Tuning a nanobody against DndE

The target is the DNA sulfur modification protein DndE from the Bacteroidota/Chlorobiota group, possibly just one domain of it: MFNSVTTSEKSREIIVQLTNKLALGTENVIARIAFAYSLSKNEKLDLKSIADGKGKLYPAKVLFGDYQEIYLGMLCELYGIKLIDINLPKYVKLHIDHGLEIMAPYANNDGYDFLIRCIQEGLAEV

The starting nanobody was: QVKLEESGGGLVQAGRSLRLSCAASEHSVFRFLAGWFRQAPGKERESVAVIFFDAGFTSYADSVKGRFTISRDNAKKTLYLQMNSLKPEDTAVYYCAAQRPGRPGRVSWGQGTQVTVSS

Modelled complex:
Amino acid sequence: MFNSVTTSEKSREIIVQLTNKLALGTENVIARIAFAYSLSKNEKLDLKSIADGKGKLYPAKVLFGDYQEIYLGMLCELYGIKLIDINLPKYVKLHIDHGLEIMAPYANNDGYDFLIRCIQEGLAEV
Amino acid sequence: QVKLEESGGGLVQAGRSLRLSCAASEHSVFRFLAGWFRQAPGKERESVAVIFFDAGFTSYADSVKGRFTISRDNAKKTLYLQMNSLKPEDTAVYYCAAQRPGRPGRVSWGQGTQVTVSS
């Protein structure tokens, strides 16, 4: 069952910066983008790599709002797991913290340019 | 790979409107980020519009703000670009693209759809 996630201390700092700089919405919108961006790398993360819990707590309703099934579905597809998997909350945390870390270099980019880059990264080279 | 097919282009007088469509080979393609791009002869492909569906966020290149609208149908099968007040400088081949997290396989550029705006 997914009830909430607590980000790392580093993620707490990154998300504030990204929220202010990218102008793509509130912190929960930035966290959703980070989560999906992390999943777009199509790489499973190791549960042993889970970061600290010294950041901010996000209840499921705040984090994903009405789109929870879609976001958790993306995660479940990547890992081949079901929504009732006991590790689901840890995977959510892993991918939010990871997504924020890989977004951080783009903090000085225009939000439009960042979203366009995300689309371009999903395109086939041929 | 996921294939995208653009349609709706044509020859149109300046000041008129066109609506472009983008169909995906899979229903899940338009669930995160999608966008429209264009390429005029002798120029590099440039972005035109982007949509992030769940936040209702849309954003546009400065050259098309206020004239173009990106949207998606309720069935989540088709991405649209409504192009109003067309100008000769909008003449280009238009392409759609999307990002889909959590699944293997990238999205391929389609053939595009030609938009030609005459004075």
């Amino acid at each position: 069952m997914f009830n909430s996630v607590t980000t790392s201390e580093k993620s707490r700092e990154i998300i504030v910066q990204l929220t202010n700089k990218l102008a793509l919405g509130t912190e929960n919108v930035i966290a959703r983008i980070a989560f999906a961006y992390s999943l777009s790398k199509n790489e499973k993360l190791d549960l042993k790599s889970i970061a600290d819990g010294k950041g901010k707590l996000y209840p499921a309703k705040v984090l994903f709002g009405d789109y929870q099934e879609i976001y958790l579905g993306m995660l479940c597809e990547l890992y081949g797991i079901k929504l009732i998997d006991i590790n689901l909350p840890k995977y959510v945390k892993l991918h939010i913290d990871h997504g924020l870390e890989i977004m951080a270099p783009y903090a000085n980019n225009d939000g439009y340019d960042f979203l366009i880059r995300c689309i371009q990264e999903g395109l086939a080279e041929v | 790979q996921v294939k995208l097919e653009e349609s709706g282009g044509g020859l149109v007088q300046a000041g008129r409107s066109l609506r472009l469509s983008c169909a995906a080979s899979e229903h899940s393609v338009f669930r995160f980020l999608a966008g429209w791009f264009r390429q005029a002869p002798g120029k590099e492909r440039e972005s035109v519009a982007v949509i992030f569906f769940d936040a209702g966020f849309t954003s546009y290149a400065d050259s098309v703000k206020g004239r173009f609208t990106i949207s998606r149908d309720n069935a989540k099968k088709t991405l649209y670009l409504q192009m109003n007040s067309l100008k000769p400088e909008d003449t280009a081949v238009y392409y759609c693209a999307a990002q889909r997290p959590g699944r293997p396989g990238r999205v391929s550029w389609g053939q595009g759809t030609q938009v030609t705006v005459s004075s």

The site was largely helical and hydrophobic. The nanobody's framework and CDR2 lay against the target's Tyr112, Leu115, Ile116 and Ile119, while CDR3 reached from the target's Leu39 and Ser40 to its C-terminal tail. Residues are numbered sequentially along each chain, not by an antibody scheme. All structures and effects here were predicted by computer rather than measured.

The first trial was V50F, in CDR2, where the valine rested against the target's Tyr112, Leu115 and Ile116. With this mutation, predicted affinity dropped steeply, and no reliable binding pose emerged. The valine probably already filled the available space, leaving no room for a ring.

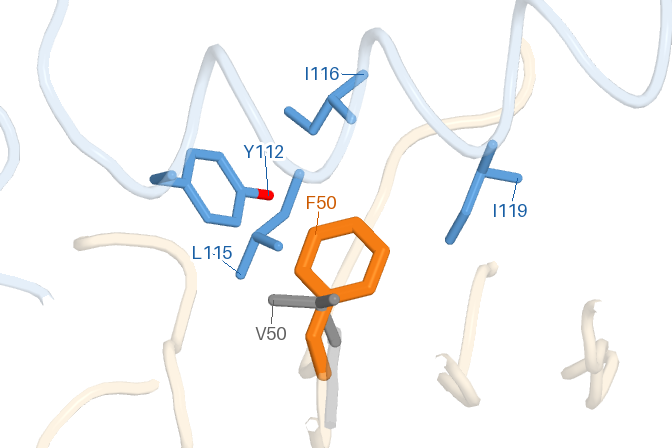
V50F beside the target's Tyr112, Leu115, Ile116 and Ile119, with the old side chain gray, the new one orange and target residues blue. Here and below, any dashes link polar atoms that lie close in one sampled model; the description keeps to bonds found in a majority of the models.

Trial 2 was P101R+R106W, both in CDR3. The proline touched the target's Ala36, Leu39, Ser40 and Met74, and the arginine lay along its Gly122 to Ala124. Owing to this pair, the modeled complex weakened greatly. Trp106 found the target's Cys118, Ile119, Gly122 and Leu123, but Arg101 made no lasting contact. Giving up the proline's packing may have hurt, though the two effects could not be separated.

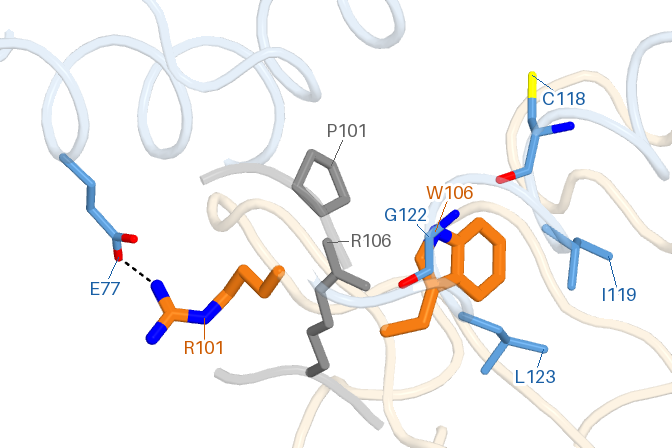
P101R+R106W near the target's Glu77, Cys118, Ile119, Gly122 and Leu123, with the old binder laid onto the new pose.

Trial 3 combined S59K+A98V. Ser59 in CDR2 sat against the target's Tyr112, and Ala98 in CDR3 grazed its Ile119. This variant's predicted engagement with the target faded sharply, leaving no dependable pose. Either larger side chain could have crowded the helix carrying those target residues.

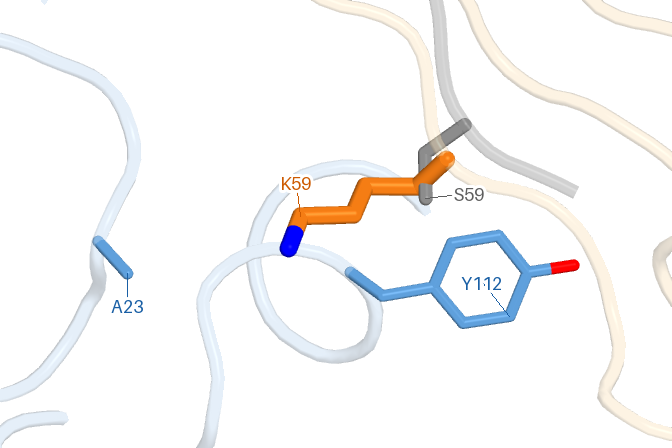
S59K with the target's Ala23 and Tyr112.

Trial 4 was R31K+A55E. Arg31 in CDR1 only brushed the target's Met74, and Ala55 in CDR2 had no consistent partner. As modeled, the pair appeared to impair binding severely, and the nanobody found no convincing placement. The sparse original contacts do not explain so large an effect.

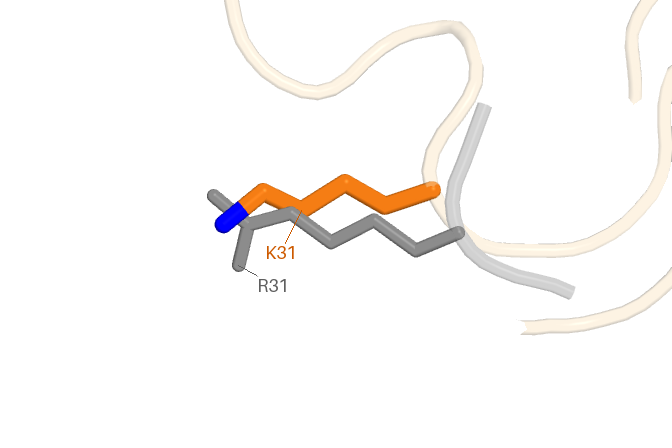
R31K, with no target residue close enough to be drawn.

Trial 5 tested G35L, at a CDR1 glycine just within reach of the target's Ile119. Should this mutation be adopted, the prediction was that the target would be held far more weakly. No trustworthy pose formed. Having no side chain may be what lets this position sit so near the target helix.

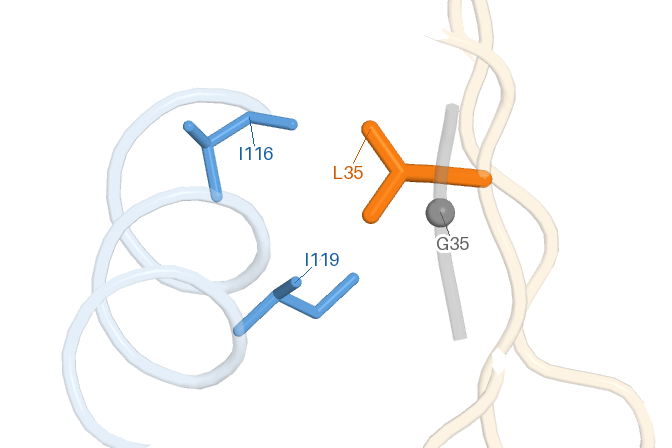
G35L with the target's Ile116 and Ile119.

Trial 6 made F57Y in the starting design, whose CDR2 phenylalanine leaned on the target's Leu24 and Leu115. What this did to predicted binding was strengthen it, and the variant became the current lead. Tyr57 kept both leucine contacts, added the target's Gly111 and formed a hydrogen bond to the backbone of its Tyr112. The new hydroxyl plausibly anchored a ring that already fitted. The pose also shifted: the binder's Arg100 and Arg103 gained salt bridges to the target's Glu125, while its Phe32 left the target's Ala36.

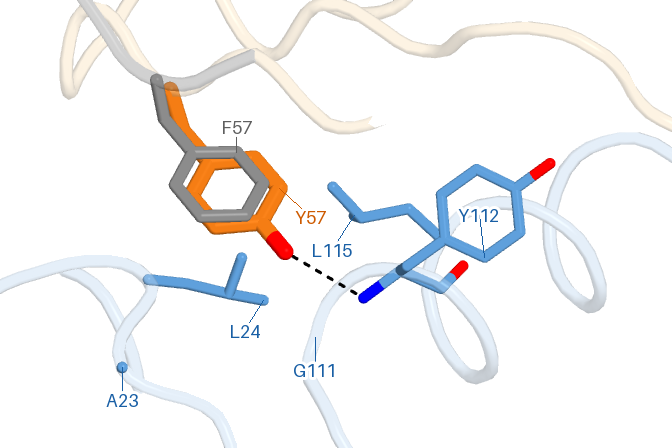
F57Y among the target's Ala23, Leu24, Gly111, Tyr112 and Leu115, with the old binder laid onto the new pose.

Trial 7 added V107H to that lead. This CDR3 valine touched the target's Ile119 and Gly122 and paired backbone to backbone with its Leu123 and Glu125. With histidine there, computed affinity slipped. The backbone bonds moved to the target's Gly122 and Ala124, the Ile119 contact disappeared, and in the shifted pose the binder's Tyr57 lost its hydrogen bond. A change in how CDR3 lined up with the tail seems to have carried across the interface.

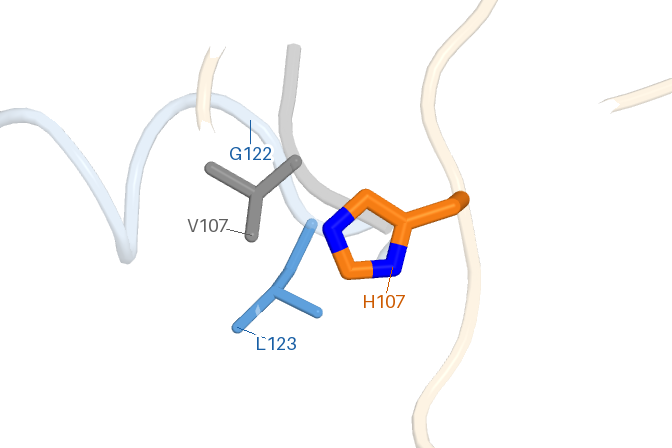
V107H by the target's Gly122 and Leu123, with the old binder laid onto the new pose.

Trial 8 was G105I, at a CDR3 glycine whose backbone bonded to that of the target's Leu123. Owing to this mutation, the predicted complex weakened. Ile105 reached the target's Ser40 and Met74, but the backbone bond was gone, as was the binder's Arg103 salt bridge to the target's Glu125. The new packing apparently did not repay those losses.

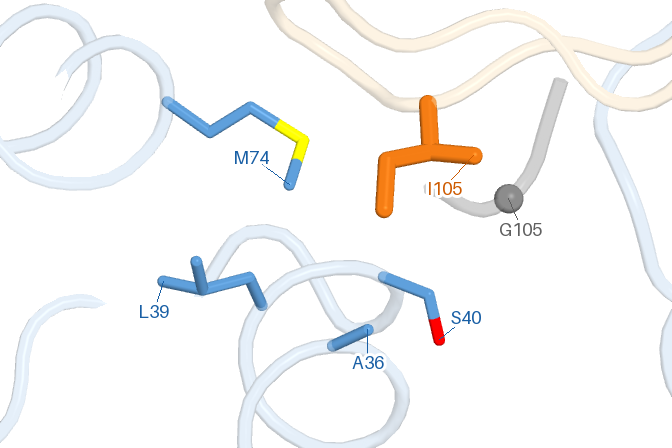
G105I with the target's Ala36, Leu39, Ser40 and Met74.

Trial 9 tried V50Y, at the valine still nestled against the target's Tyr112, Leu115 and Ile116. The variant's engagement with the target likely faded drastically, and no credible pose was found. Both aromatic replacements had now fared alike, pointing to a size limit here.

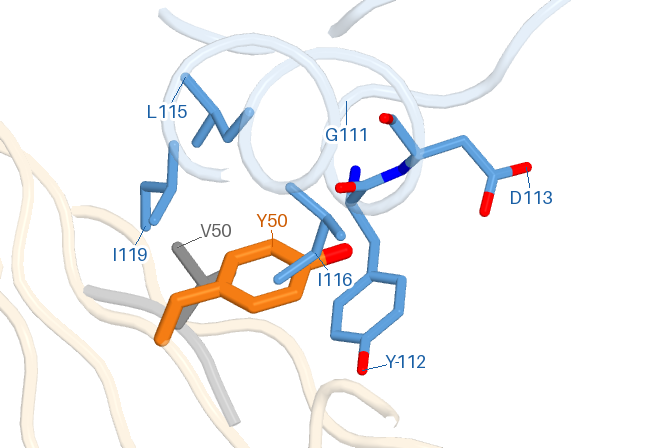
V50Y laid onto the earlier pose, near the target's Tyr112, Leu115, Ile116 and Ile119.

Trial 10 paired G35E+S108D. Gly35 still skimmed the target's Ile119, and Ser108 in CDR3 formed a hydrogen bond with its Glu125. In the model, the pair appeared to impair binding heavily, with no settled pose. One acid would face a hydrophobic patch and the other a like charge, so either could have been responsible.

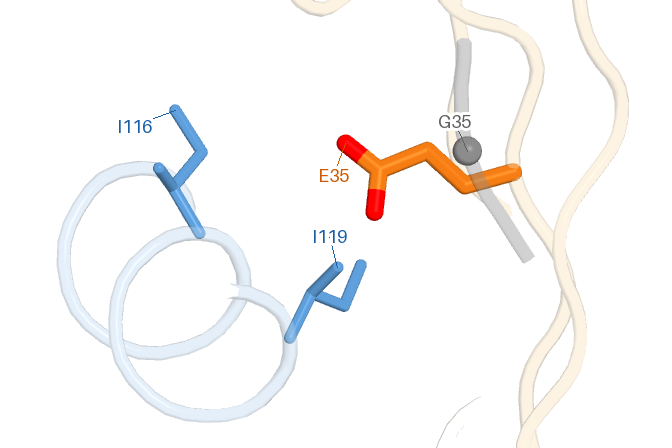
G35E with the target's Ile116 and Ile119.

Trial 11 was Y57L+G105F. Tyr57 contacted the target's Leu24, Gly111 and Leu115 and bonded to its Tyr112 backbone, while Gly105 had its backbone bond to the target's Leu123. With both adopted, the target was expected to be held more weakly. Leu57 kept only the Leu24 contact. The pose moved, Phe105 landed on the target's Ala36, Leu115 and Cys118, and the binder's Phe37 came away from the target's Ile116 and Gln120. Losing the tyrosine was a plausible cause, but not an isolated one.

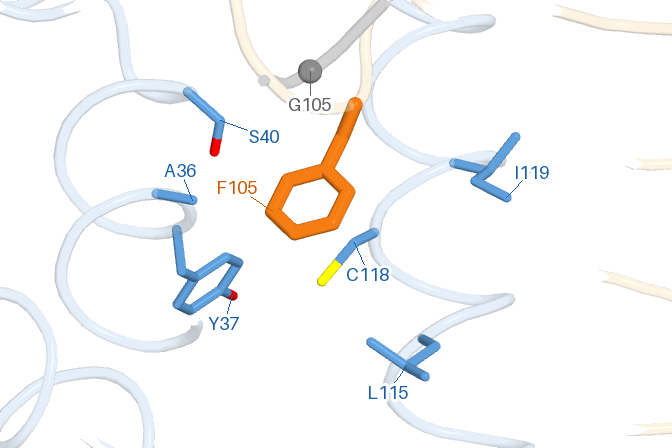
G105F with the target's Ala36, Tyr37, Ser40, Leu115, Cys118 and Ile119.

Trial 12 brought F52Y+V107I. Phe52 in CDR2 lay against the target's Val29, Ile33 and Leu115, and Val107 was paired with the target's tail. The computed effect on binding was to weaken it. Tyr52 gained a hydrogen bond to the target's Tyr71 but left its Val29. Ile107 bonded to the target's Gly122 backbone in place of Leu123 and Glu125, and the binder's Arg100 lost its salt bridge. As with V107H, altered pairing with the tail may have contributed.

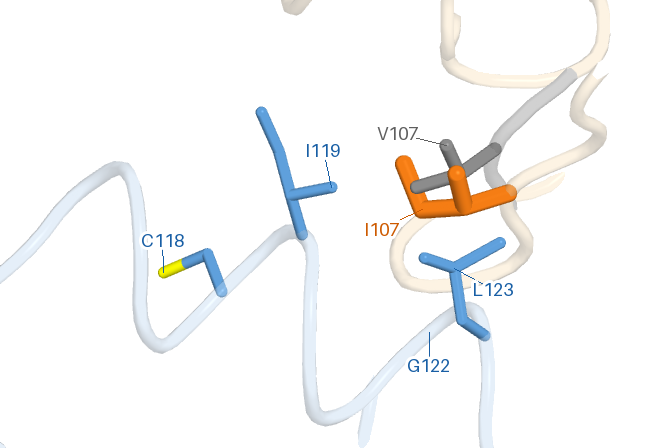
V107I with the target's Cys118, Ile119, Gly122 and Leu123.

Trial 13 was A55I+S59Y. Ala55 now lightly touched the target's Leu24, and Ser59 remained against its Tyr112. Where both were changed, predicted affinity plunged and no reliable pose remained. This was the second large side chain at position 59 to fare badly, which suggested crowding, though each had come with another mutation.

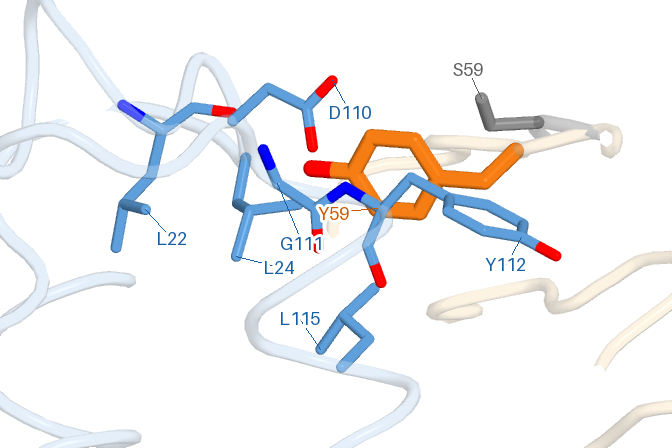
S59Y laid onto the earlier pose, near the target's Leu24, Gly111, Tyr112 and Leu115.

Trial 14 tested P101T alone. In the current lead, this proline rested on the target's Tyr67. Owing to the swap, the modeled complex weakened greatly. Thr101 had no stable partner, and the salt bridge from the neighboring Arg100 to the target's Glu125 vanished. Like arginine earlier, a more polar residue seemed unable to replace the proline's nonpolar contact.

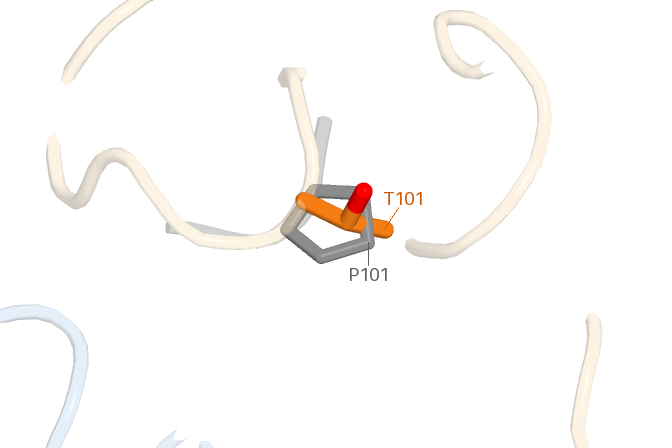
P101T, with the old binder laid onto the new pose and no target residue close enough to be drawn.

Trial 15 combined A55T+G105F, replacing the alanine at the edge of the target's Leu24 and the glycine bonded to its Leu123. Predicted engagement with the target intensified, and this became the current lead, with F57Y retained. Thr55 touched the target's Val29. Phe105 spread over its Leu39, Ser40 and Met74, with a backbone hydrogen bond to its Asn42. The ring may have covered this surface more fully than isoleucine had. Yet G105F had sat elsewhere in trial 11, so its value probably depended on context, and neither mutation could take sole credit.

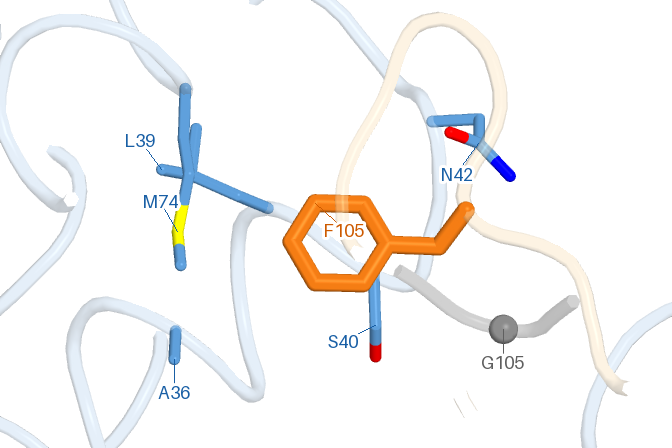
G105F by the target's Ala36, Leu39, Ser40, Asn42 and Met74, with the old binder laid onto the new pose.

Trial 16 added P101L+P104S to the new lead. Pro101 now touched the target's Met74, and Pro104 its Asn42 and Leu123. As modeled, the pair appeared to enhance binding, and both mutations were carried forward. Leu101 settled against the target's Tyr67, Ile70 and Tyr71, Ser104 formed a hydrogen bond to its Asn42, and the binder's Phe105 extended to its Ala36. Unlike arginine or threonine, leucine offered a wholly nonpolar side chain, which probably suited that patch, although the serine may have mattered as much.

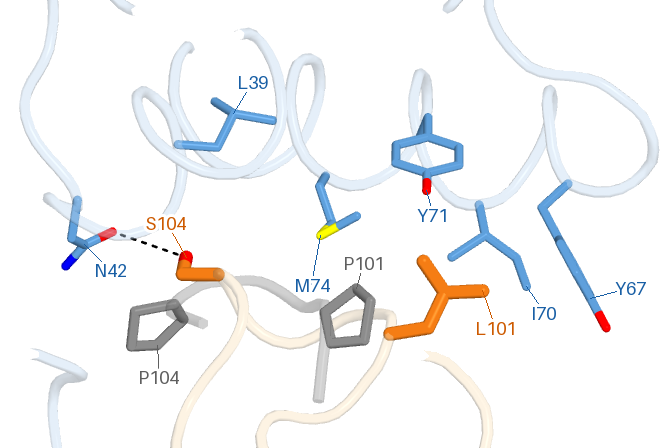
P101L+P104S near the target's Asn42, Tyr67, Ile70, Tyr71 and Met74, with the old binder laid onto the new pose.

Trial 17 was Y57I. The tyrosine still lay on the target's Leu24 and Leu115 and bonded to its Tyr112 backbone. With isoleucine in its place, the target was predicted to be held far more weakly. Ile57 kept only the Leu24 contact, just as leucine had, and in CDR3 Ser104 lost its bond to the target's Asn42. An aliphatic side chain apparently could not span both leucines, and it had no hydroxyl to offer.

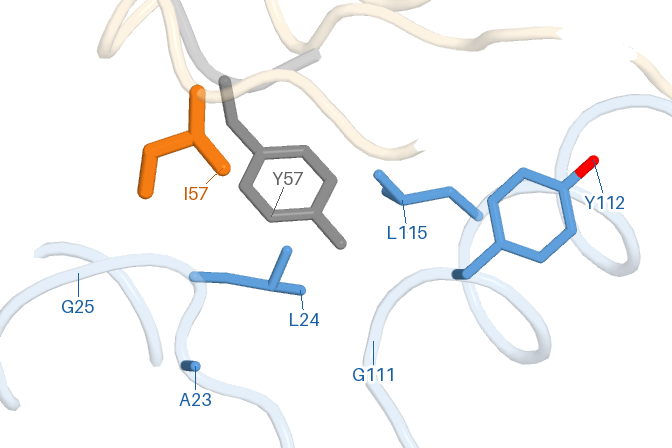
Y57I among the target's Leu24, Gly111, Tyr112 and Leu115.

The best design overall came from trial 16 and carried A55T+F57Y+P101L+P104S+G105F. It was predicted to bind far better than the start, with a confidently modeled interface. Its sequence was: QVKLEESGGGLVQAGRSLRLSCAASEHSVFRFLAGWFRQAPGKERESVAVIFFDTGYTSYADSVKGRFTISRDNAKKTLYLQMNSLKPEDTAVYYCAAQRLGRSFRVSWGQGTQVTVSS

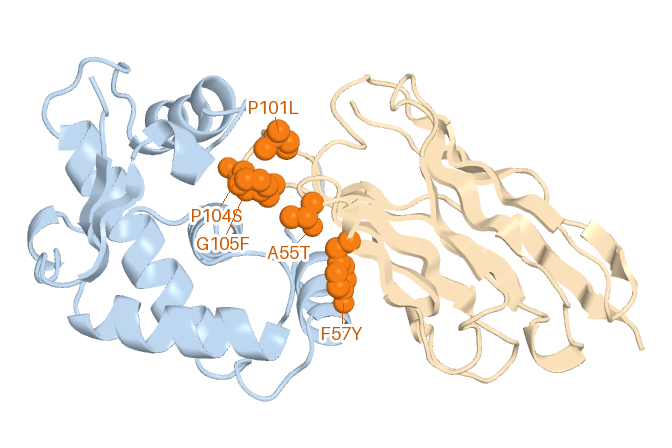
The final complex, with the target pale blue, the binder pale orange and side chains that differ from the start as orange spheres.

The predictions favor a binder that covers the target's Tyr112, Leu115, Ile116 and Ile119 closely, using the nanobody's Leu33, Phe37, Ser47, Val50 and Trp109. They favor tyrosine at binder position 57, with a ring to span the target's Leu24 and Leu115 and a hydroxyl to reach its Tyr112 backbone. In CDR3, they favor Val107 paired with the target's tail and Arg100 beside its Glu125. Hydrophobic Leu101 and Phe105 suit the target surface running from Ala36 and Leu39 to Tyr67, Tyr71 and Met74, with small polar residues at binder positions 55 and 104 nearby, though these four arrived in pairs.

On the binder, the predictions argue against aromatics at 50, added bulk at 35 and probably 59, aliphatic residues at 57, threonine or probably arginine at 101, and replacements at 107 that alter the pairing with the tail.